Binder design against an Mrr-like N-terminal domain

Target, the Mrr-like N-terminal domain-containing restriction system protein from Bacteria candidate phyla: MQKNSTKIANFSVNDLILFCIHSIVLNSEQCSFERLVKECFTLFPDTLKFSRYPIWPDSRKLDRPLRALRSEKLIIGDSKNYFILTKTGEEKALEVAKSLRQGKLL

Starting minibinder, 73 residues: MDKKKLKKALREQKEASKQGFENASFKELVRLASIVVKYAGNEKDEEFFKEMVKKKDKQSVRNYFVIFNIILA

Structure prediction before any mutation:
């Protein structure tokens, strides 16, 4: 873990993915699995890199986090269709955004 | 405050994100981020922005736009 941003290390992968889903939905896009992979890799590439081929996203890293987010009722949907945020999910994503803004100085 | 200019800057950054943001020039990202910092940021945001520019931290600039889009929505 050579020099990854310490501010990213302070957040769970689940939190970052929820943030990405919210970003897509706020942009008036449908949050398909493929669109989510693209957004997560664009915003947090270190989180989704293949260990051997770091310029490519490793979409498998989304499977457990998406299952957890659904289990916590923060999102609804599935990888064959699209995801949406619940009201609680939107509130949590807002808290993640506020924390990311504050953590930028760490 | 010119919220129209802020919304336009955030929209331009979102469009760049859809097109594969890694292809956008750092200079253009800095220009758009400066608009956001001027109209919506505080002194700590300005300090962070200066550090991002010095480090040429393209990803932090992108994340900053997403953060503000969520907060301002």
């Amino acid at each position: 873990m050579q020099k990854n941003s310490t501010k990213i290390a302070n957040f769970s992968v689940n939190d970052l993915i929820l943030f990405c889903i919210h970003s897509i939905v706020l942009n008036s896009e449908q949050c398909s699995f493929e669109r989510l992979v693209k957004e997560c890799f664009t915003l947090f590439p270190d989180t989704l890199k293949f260990s051997r081929y770091p310029i490519w996203p490793d979409s498998r890293k989304l499977d457990r986090p998406l299952r957890a987010l659904r289990s916590e009722k923060l999102i609804i949907g599935d990888s064959k269709n699209y995801f949406i945020l619940t009201k609680t999910g939107e509130e949590k994503a807002l808290e993640v955004a506020k924390s990311l803004r504050q953590g930028k100085l760490l | 405050m010119d919220k129209k200019k802020l919304k336009k800057a955030l929209r331009e950054q979102k469009e760049a994100s859809k097109q594969g943001f890694e292809n956008a020039s750092f200079k253009e990202l800095v220009r758009l981020a400066s608009i956001v910092v001027k109209y919506a940021g505080n002194e700590k945001d300005e300090e962070f922005f200066k550090e991002m520019v010095k480090k040429k931290d393209k990803q932090s600039v992108r994340n900053y736009f997403v953060i503000f889009n969520i907060i301002l929505a």

The target site was mostly helical, with hydrophobic F19, L26, L43, L94 and A97 set among polar and charged residues such as S23, N27, R35, E39 and R101. The starting binder, which served as the first lead, faced it with helices 1, 3 and 4. All structures here were predicted, and every binding outcome was computed from them, not measured.

Design 1. V66K changed a helix 4 valine that rested against the target's F19, S23 and L43. Predicted binding was weaker, and the complex could not be modelled with confidence. A long, charged side chain probably suited this largely nonpolar spot poorly.

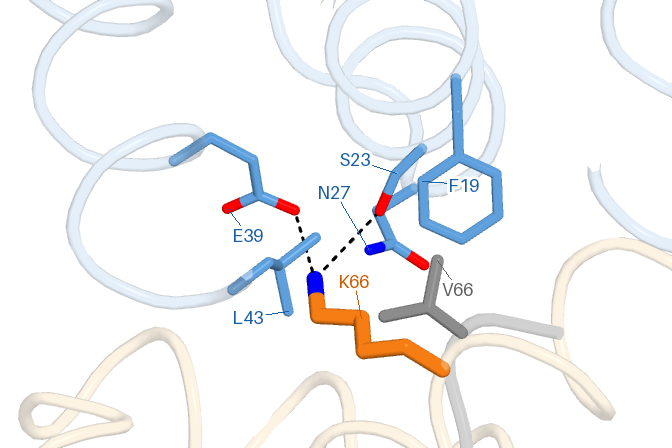
V66K near target F19, S23 and L43, with the old side chain gray, the new one orange and target residues blue. Here and below, any dashes link polar atoms that lie close in one sampled model; a bond that most other predictions lack is treated as absent in the text.

Design 2. K18H replaced a helix 1 lysine lying against the target's E29. The design ranked about level with the current lead. Histidine hydrogen-bonded to the backbone of target N27, while binder R62 came near the like-charged target R35, so gains and losses may have cancelled.

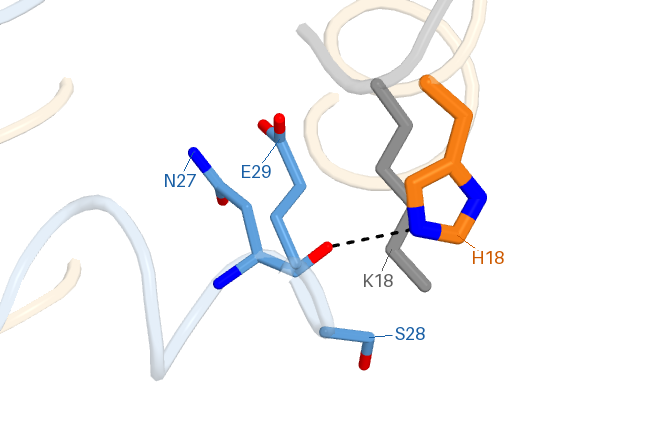
K18H near target N27, S28 and E29, with the old binder overlaid on the new pose.

Design 3. V66A/I71V shortened two helix 4 residues: V66, which touched target F19, S23 and L43, and I71, which touched A97 and K98. The pair was predicted to destabilize the complex. No reliable binding arrangement emerged. Lost hydrophobic surface was a plausible cause, but neither swap was tested alone.

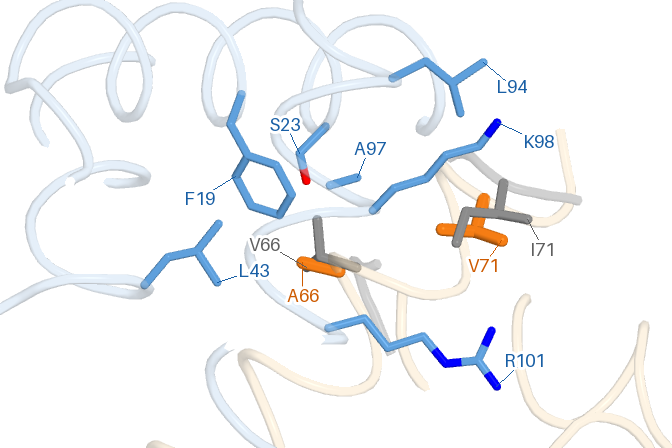
V66A/I71V with target F19, S23, L43, A97 and K98.

Design 4. V66T put a hydroxyl in place of one methyl of the valine facing target F19, S23 and L43. Predicted binding was essentially unchanged. Threonine kept F19 and S23 but not L43, suggesting that a small polar group was tolerable here.

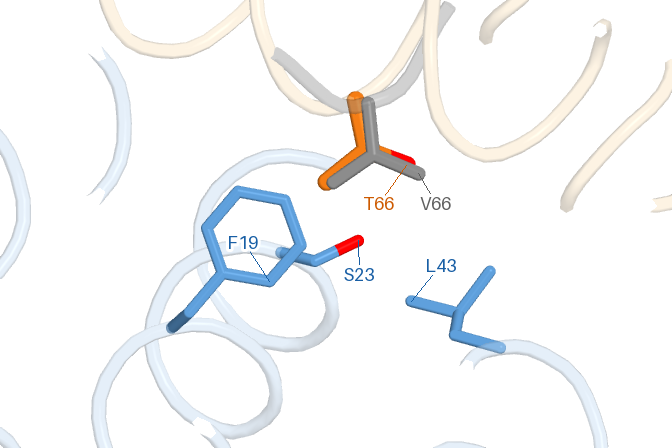
V66T beside target F19, S23 and L43.

Design 5. I70L altered the helix 4 isoleucine nestled among target F19, H22, L26, L94 and A97. The result was inferior by the score, and its placement on the target was uncertain. Leucine has the same size but branches farther from the backbone, so this pocket seemed sensitive to shape.

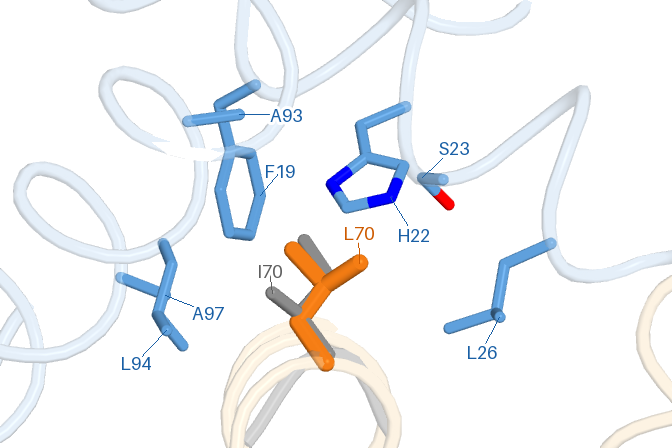
I70L among target F19, H22, L26, L94 and A97.

Design 6. N63V replaced a helix 4 asparagine that hydrogen-bonded to the backbone of target L43. The swap was predicted to strengthen binding, and this design became the current lead. Valine lay against target F19, L43 and F44, where covering nonpolar surface was apparently worth more than the hydrogen bond.

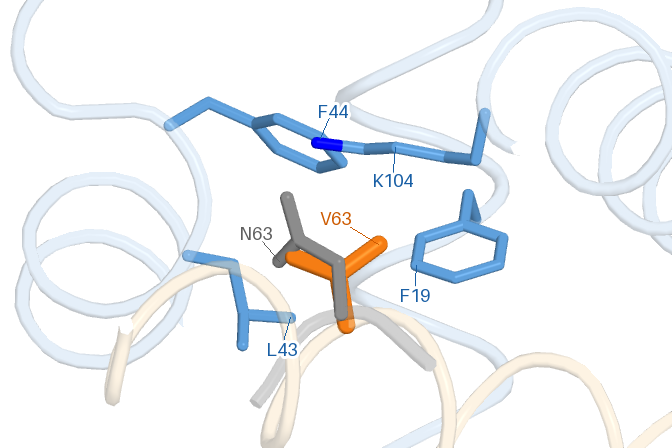
N63V beside target F19, L43 and F44.

Design 7. I70Y placed an aromatic ring where isoleucine met target F19, H22, L26, L94 and A97. It ranked worse than the current lead. Tyrosine hydrogen-bonded to the F19 backbone and reached S23 and A93, but lost L94. Binder V66 also left target S23, and binder A73 left L26, suggesting that the ring displaced its own helix.

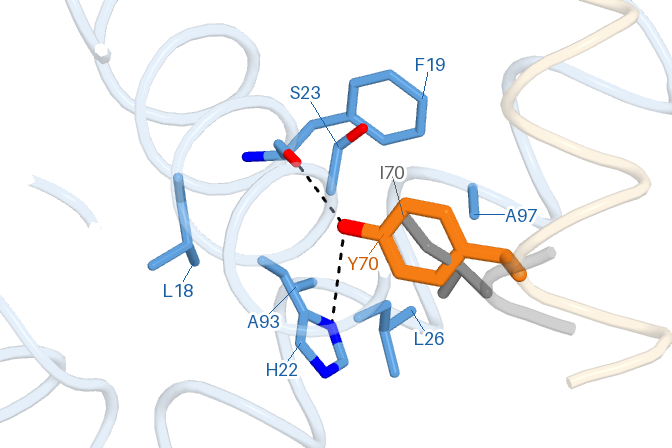
I70Y among target F19, H22, S23, L26, A93 and A97.

Design 8. Q59D changed a helix 4 glutamine that touched target L43 and P45 and hydrogen-bonded to the L43 backbone. The ranking hardly moved, and the swap was not kept. Aspartate retained only P45, so the glutamine's contacts with L43 appeared dispensable.

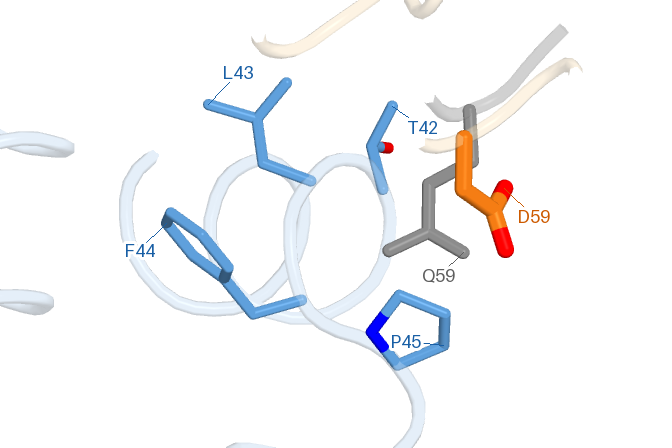
Q59D beside target L43, F44 and P45.

Design 9. Q13H replaced a helix 1 glutamine that had no consistent contact with the target. Predicted binding was stronger, and H13 joined V63 in the current lead. The histidine only grazed target N27, too little contact to explain the gain.

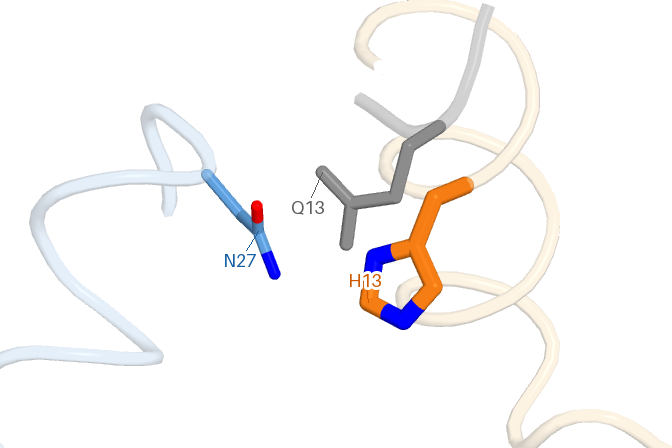
Q13H near target N27.

Design 10. F68L/I71V trimmed helix 4 at F68, which leaned on target R101, and at I71, which by then only brushed L94 and R101. Together the swaps were predicted to weaken binding. L68 scarcely reached R101, V71 made only glancing contacts, and binder Q59 no longer rested against target L43. Smaller side chains may have loosened the fit, though their separate effects were unknown.

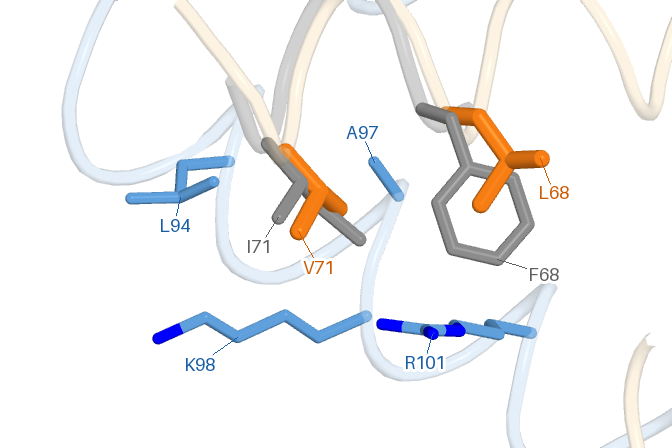
F68L/I71V with target L94, A97, K98 and R101.

Design 11. Y64I/V66S changed two helix 4 residues: Y64, which skimmed target R101, K104 and L105, and V66, which sat against F19, S23 and L43. The design ranked far better and took over as the current lead. I64 had no steady target contact, while S66 kept F19 and hydrogen-bonded to S23. Elsewhere, binder H13 gained a hydrogen bond to target N27, the G20 backbone gained one to K38, and K18 met S28, although V63 lost F19. The binder may have settled into a better position, but the credit could not be divided between the swaps.

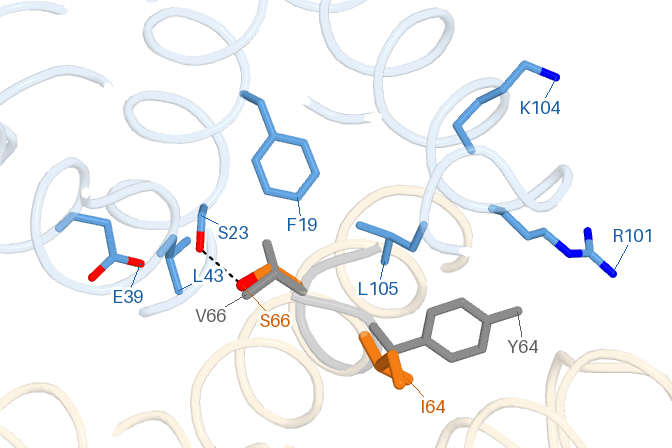
Y64I/V66S with target F19, S23, L43, R101, K104 and L105.

Design 12. S66A/I70F removed the hydroxyl bonded to target S23 and enlarged the residue lodged among F19, H22, L26, L94 and A97. Predicted binding was much weaker. A66 touched only F19. F70 kept the pocket contacts and added S23 and A93, but binder N69 lost target L26 and I71 lost K98. The missing hydrogen bond, crowding by the ring, or both could have been responsible.

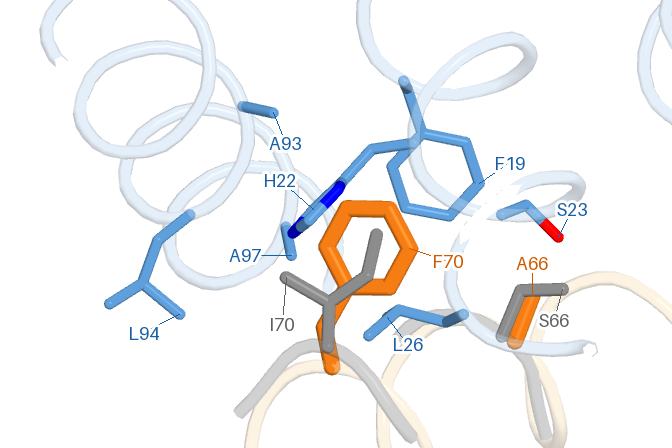
S66A/I70F with target F19, H22, S23, L26, L94 and A97.

Design 13. D45H replaced the helix 3 aspartate that formed a salt bridge with target R101. This was predicted to destabilize the complex greatly. Histidine lay against R101 and L105 but offered no negative charge. Hydrogen bonds from binder S17 and G20 also disappeared, so the salt bridge may have helped to orient the whole binder.

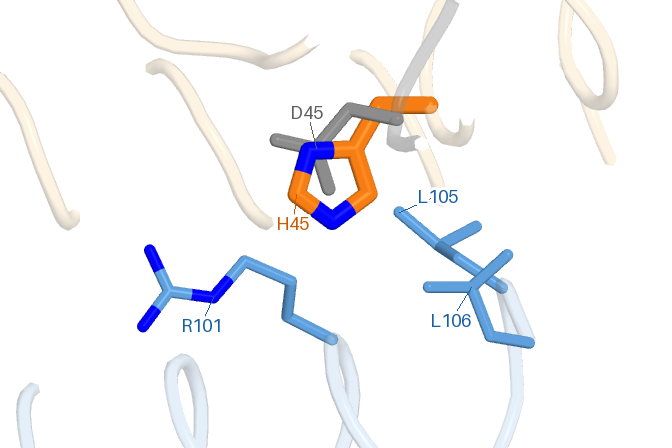
D45H beside target R101, L105 and L106.

Design 14. N42R changed a loop asparagine in faint contact with target R101. The design was neither superior nor inferior by the score, and the current lead stood. Arginine brought a like charge near R101, and the bond from binder G20 to target K38 was lost. A flexible loop side chain could perhaps accommodate the repulsion.

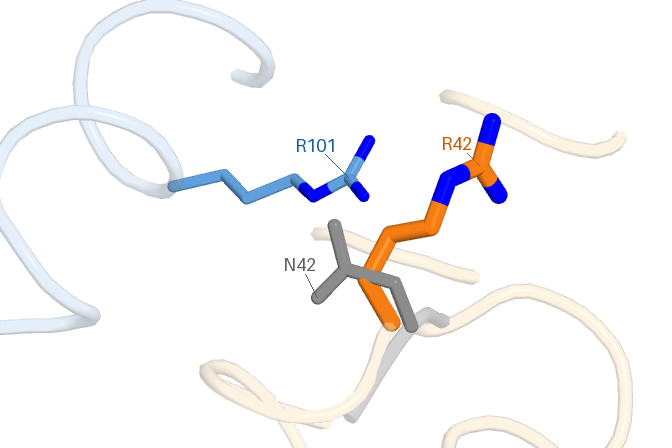
N42R near target R101.

Design 15. S66W exchanged the serine that touched target F19 and hydrogen-bonded to S23 for the largest side chain. It ranked far worse. Tryptophan spread over F19, S23, L26, N27 and L43 without that bond, while binder S17 lost its bonds to target E29 and R35, and K18 left S28. The bulk probably pushed helix 1 out of place.

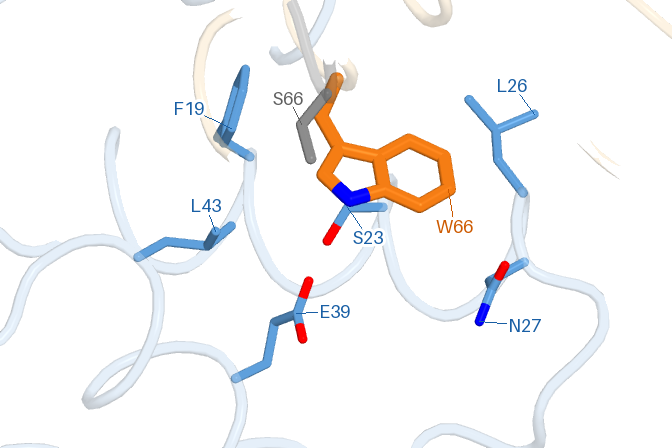
S66W among target F19, S23, L26, N27 and L43.

Design 16. K14Y replaced a helix 1 lysine resting against target N27. Predicted binding weakened. Tyrosine found no lasting contact, binder H13 and S17 lost their hold on N27, and S17 also lost its bond to E29. Binder E22 gained a salt bridge with target R35 but approached the like-charged E29. Helix 1 appeared to have shifted unfavorably.

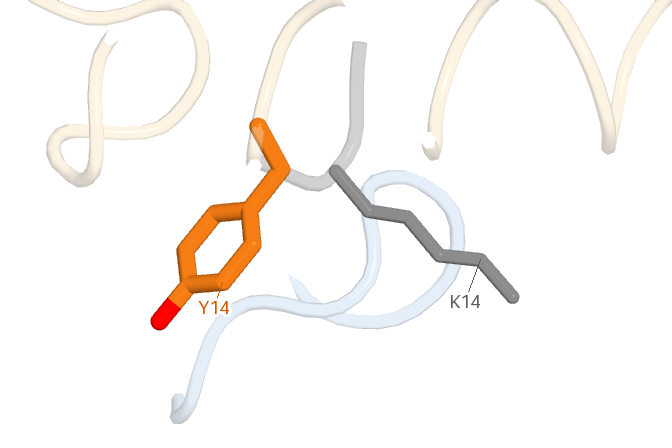
K14Y with the old binder overlaid on the new pose and no target residue near enough to draw.

Design 17. F48I changed a helix 3 phenylalanine in contact with target L105. There was no clear change in predicted binding, and F48 stayed. Isoleucine touched K104 and L106 instead, suggesting that the target's C-terminal tail could accept different hydrophobic shapes.

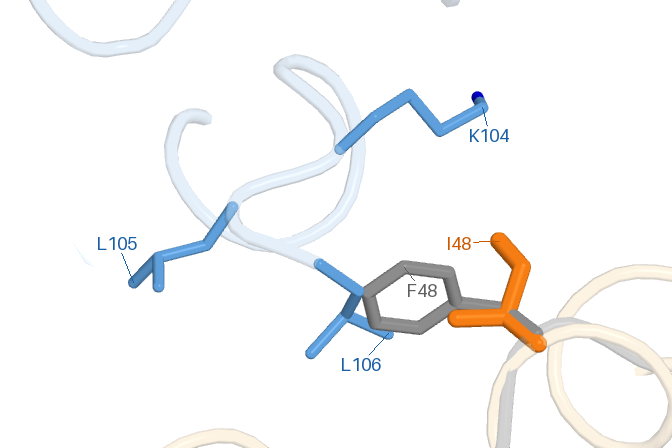
F48I beside target K104, L105 and L106.

Design 18. S17E replaced a helix 1 serine that touched target N27 and hydrogen-bonded to E29 and R35. The design was far inferior by the score. Glutamate formed a salt bridge with R35 but sat near the acidic E29 and E39, and binder H13, K18 and G20 lost their contacts with N27, S28 and K38. Repulsion and added length probably outweighed the new ion pair.

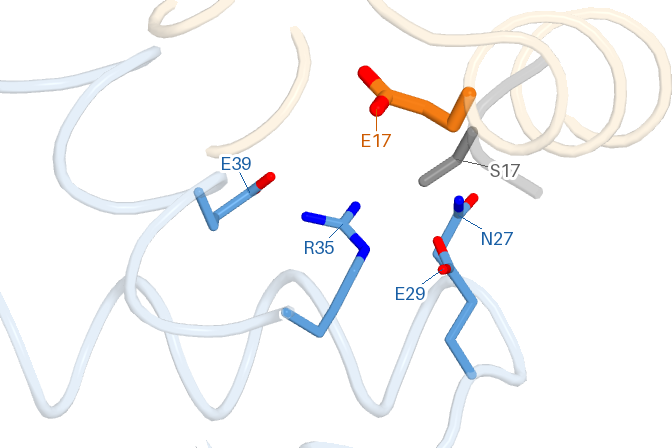
S17E among target N27, E29, R35 and E39.

Design 19. S66P put proline into helix 4, where serine met target F19 and hydrogen-bonded to S23. The swap was predicted to weaken binding sharply. Proline kept only F19, and contacts lost elsewhere included the salt bridge from binder R62 to target E39. Lacking both a hydroxyl and a backbone NH, proline gave up the S23 bond and may have distorted the helix.

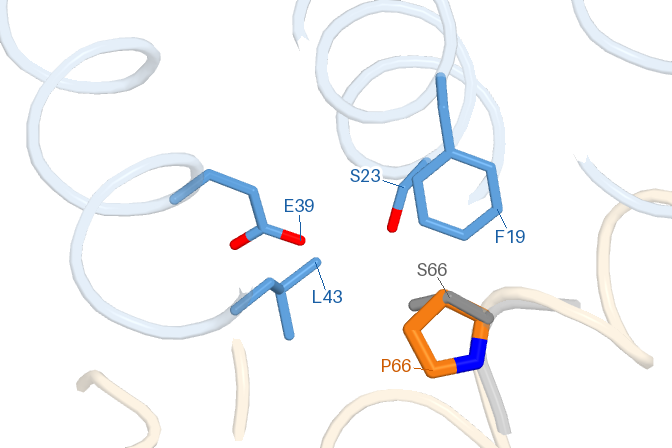
S66P beside target F19, S23, E39 and L43.

The best overall was design 11, which carried Q13H/N63V/Y64I/V66S. It ranked far better than the starting binder, and its interface was predicted with confidence.

Final sequence: MDKKKLKKALREHKEASKQGFENASFKELVRLASIVVKYAGNEKDEEFFKEMVKKKDKQSVRVIFSIFNIILA

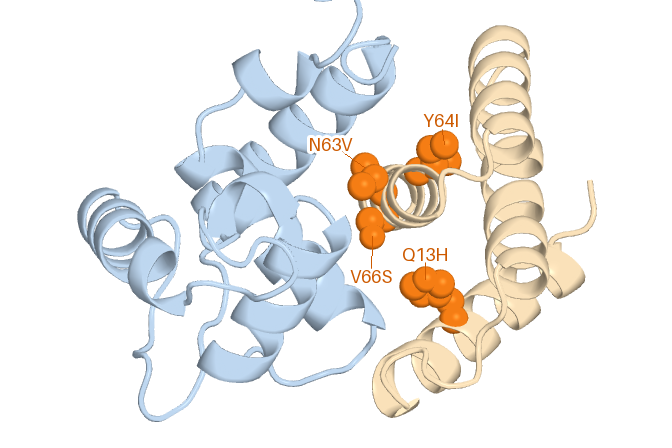
The final complex, with the target pale blue, the binder pale orange and side chains that differ from the start as orange spheres.

The predictions favored a closely fitted hydrophobic face on binder helix 4: isoleucine at 70 in the pocket of target F19, H22, L26, L94 and A97, and valine at 63 against L43 and F44. Binder I67, never varied, covered target F19, L100 and R101, with F68 and I71 alongside. Position 66, facing target F19 and S23, suited a small side chain, with serine best when paired with I64.

Around that core, the predictions favored aspartate at binder 45 opposite target R101, a small neutral hydrogen-bonding residue at 17 between E29 and R35, and H13 and K14 beside N27. Binder positions 18, 42, 48 and 59 each tolerated the one swap tried. The changes to avoid were leucine or aromatic rings at 70; lysine, tryptophan or proline at 66; shrinking 68 and 71 together; tyrosine at 14; glutamate at 17; and losing the negative charge at 45.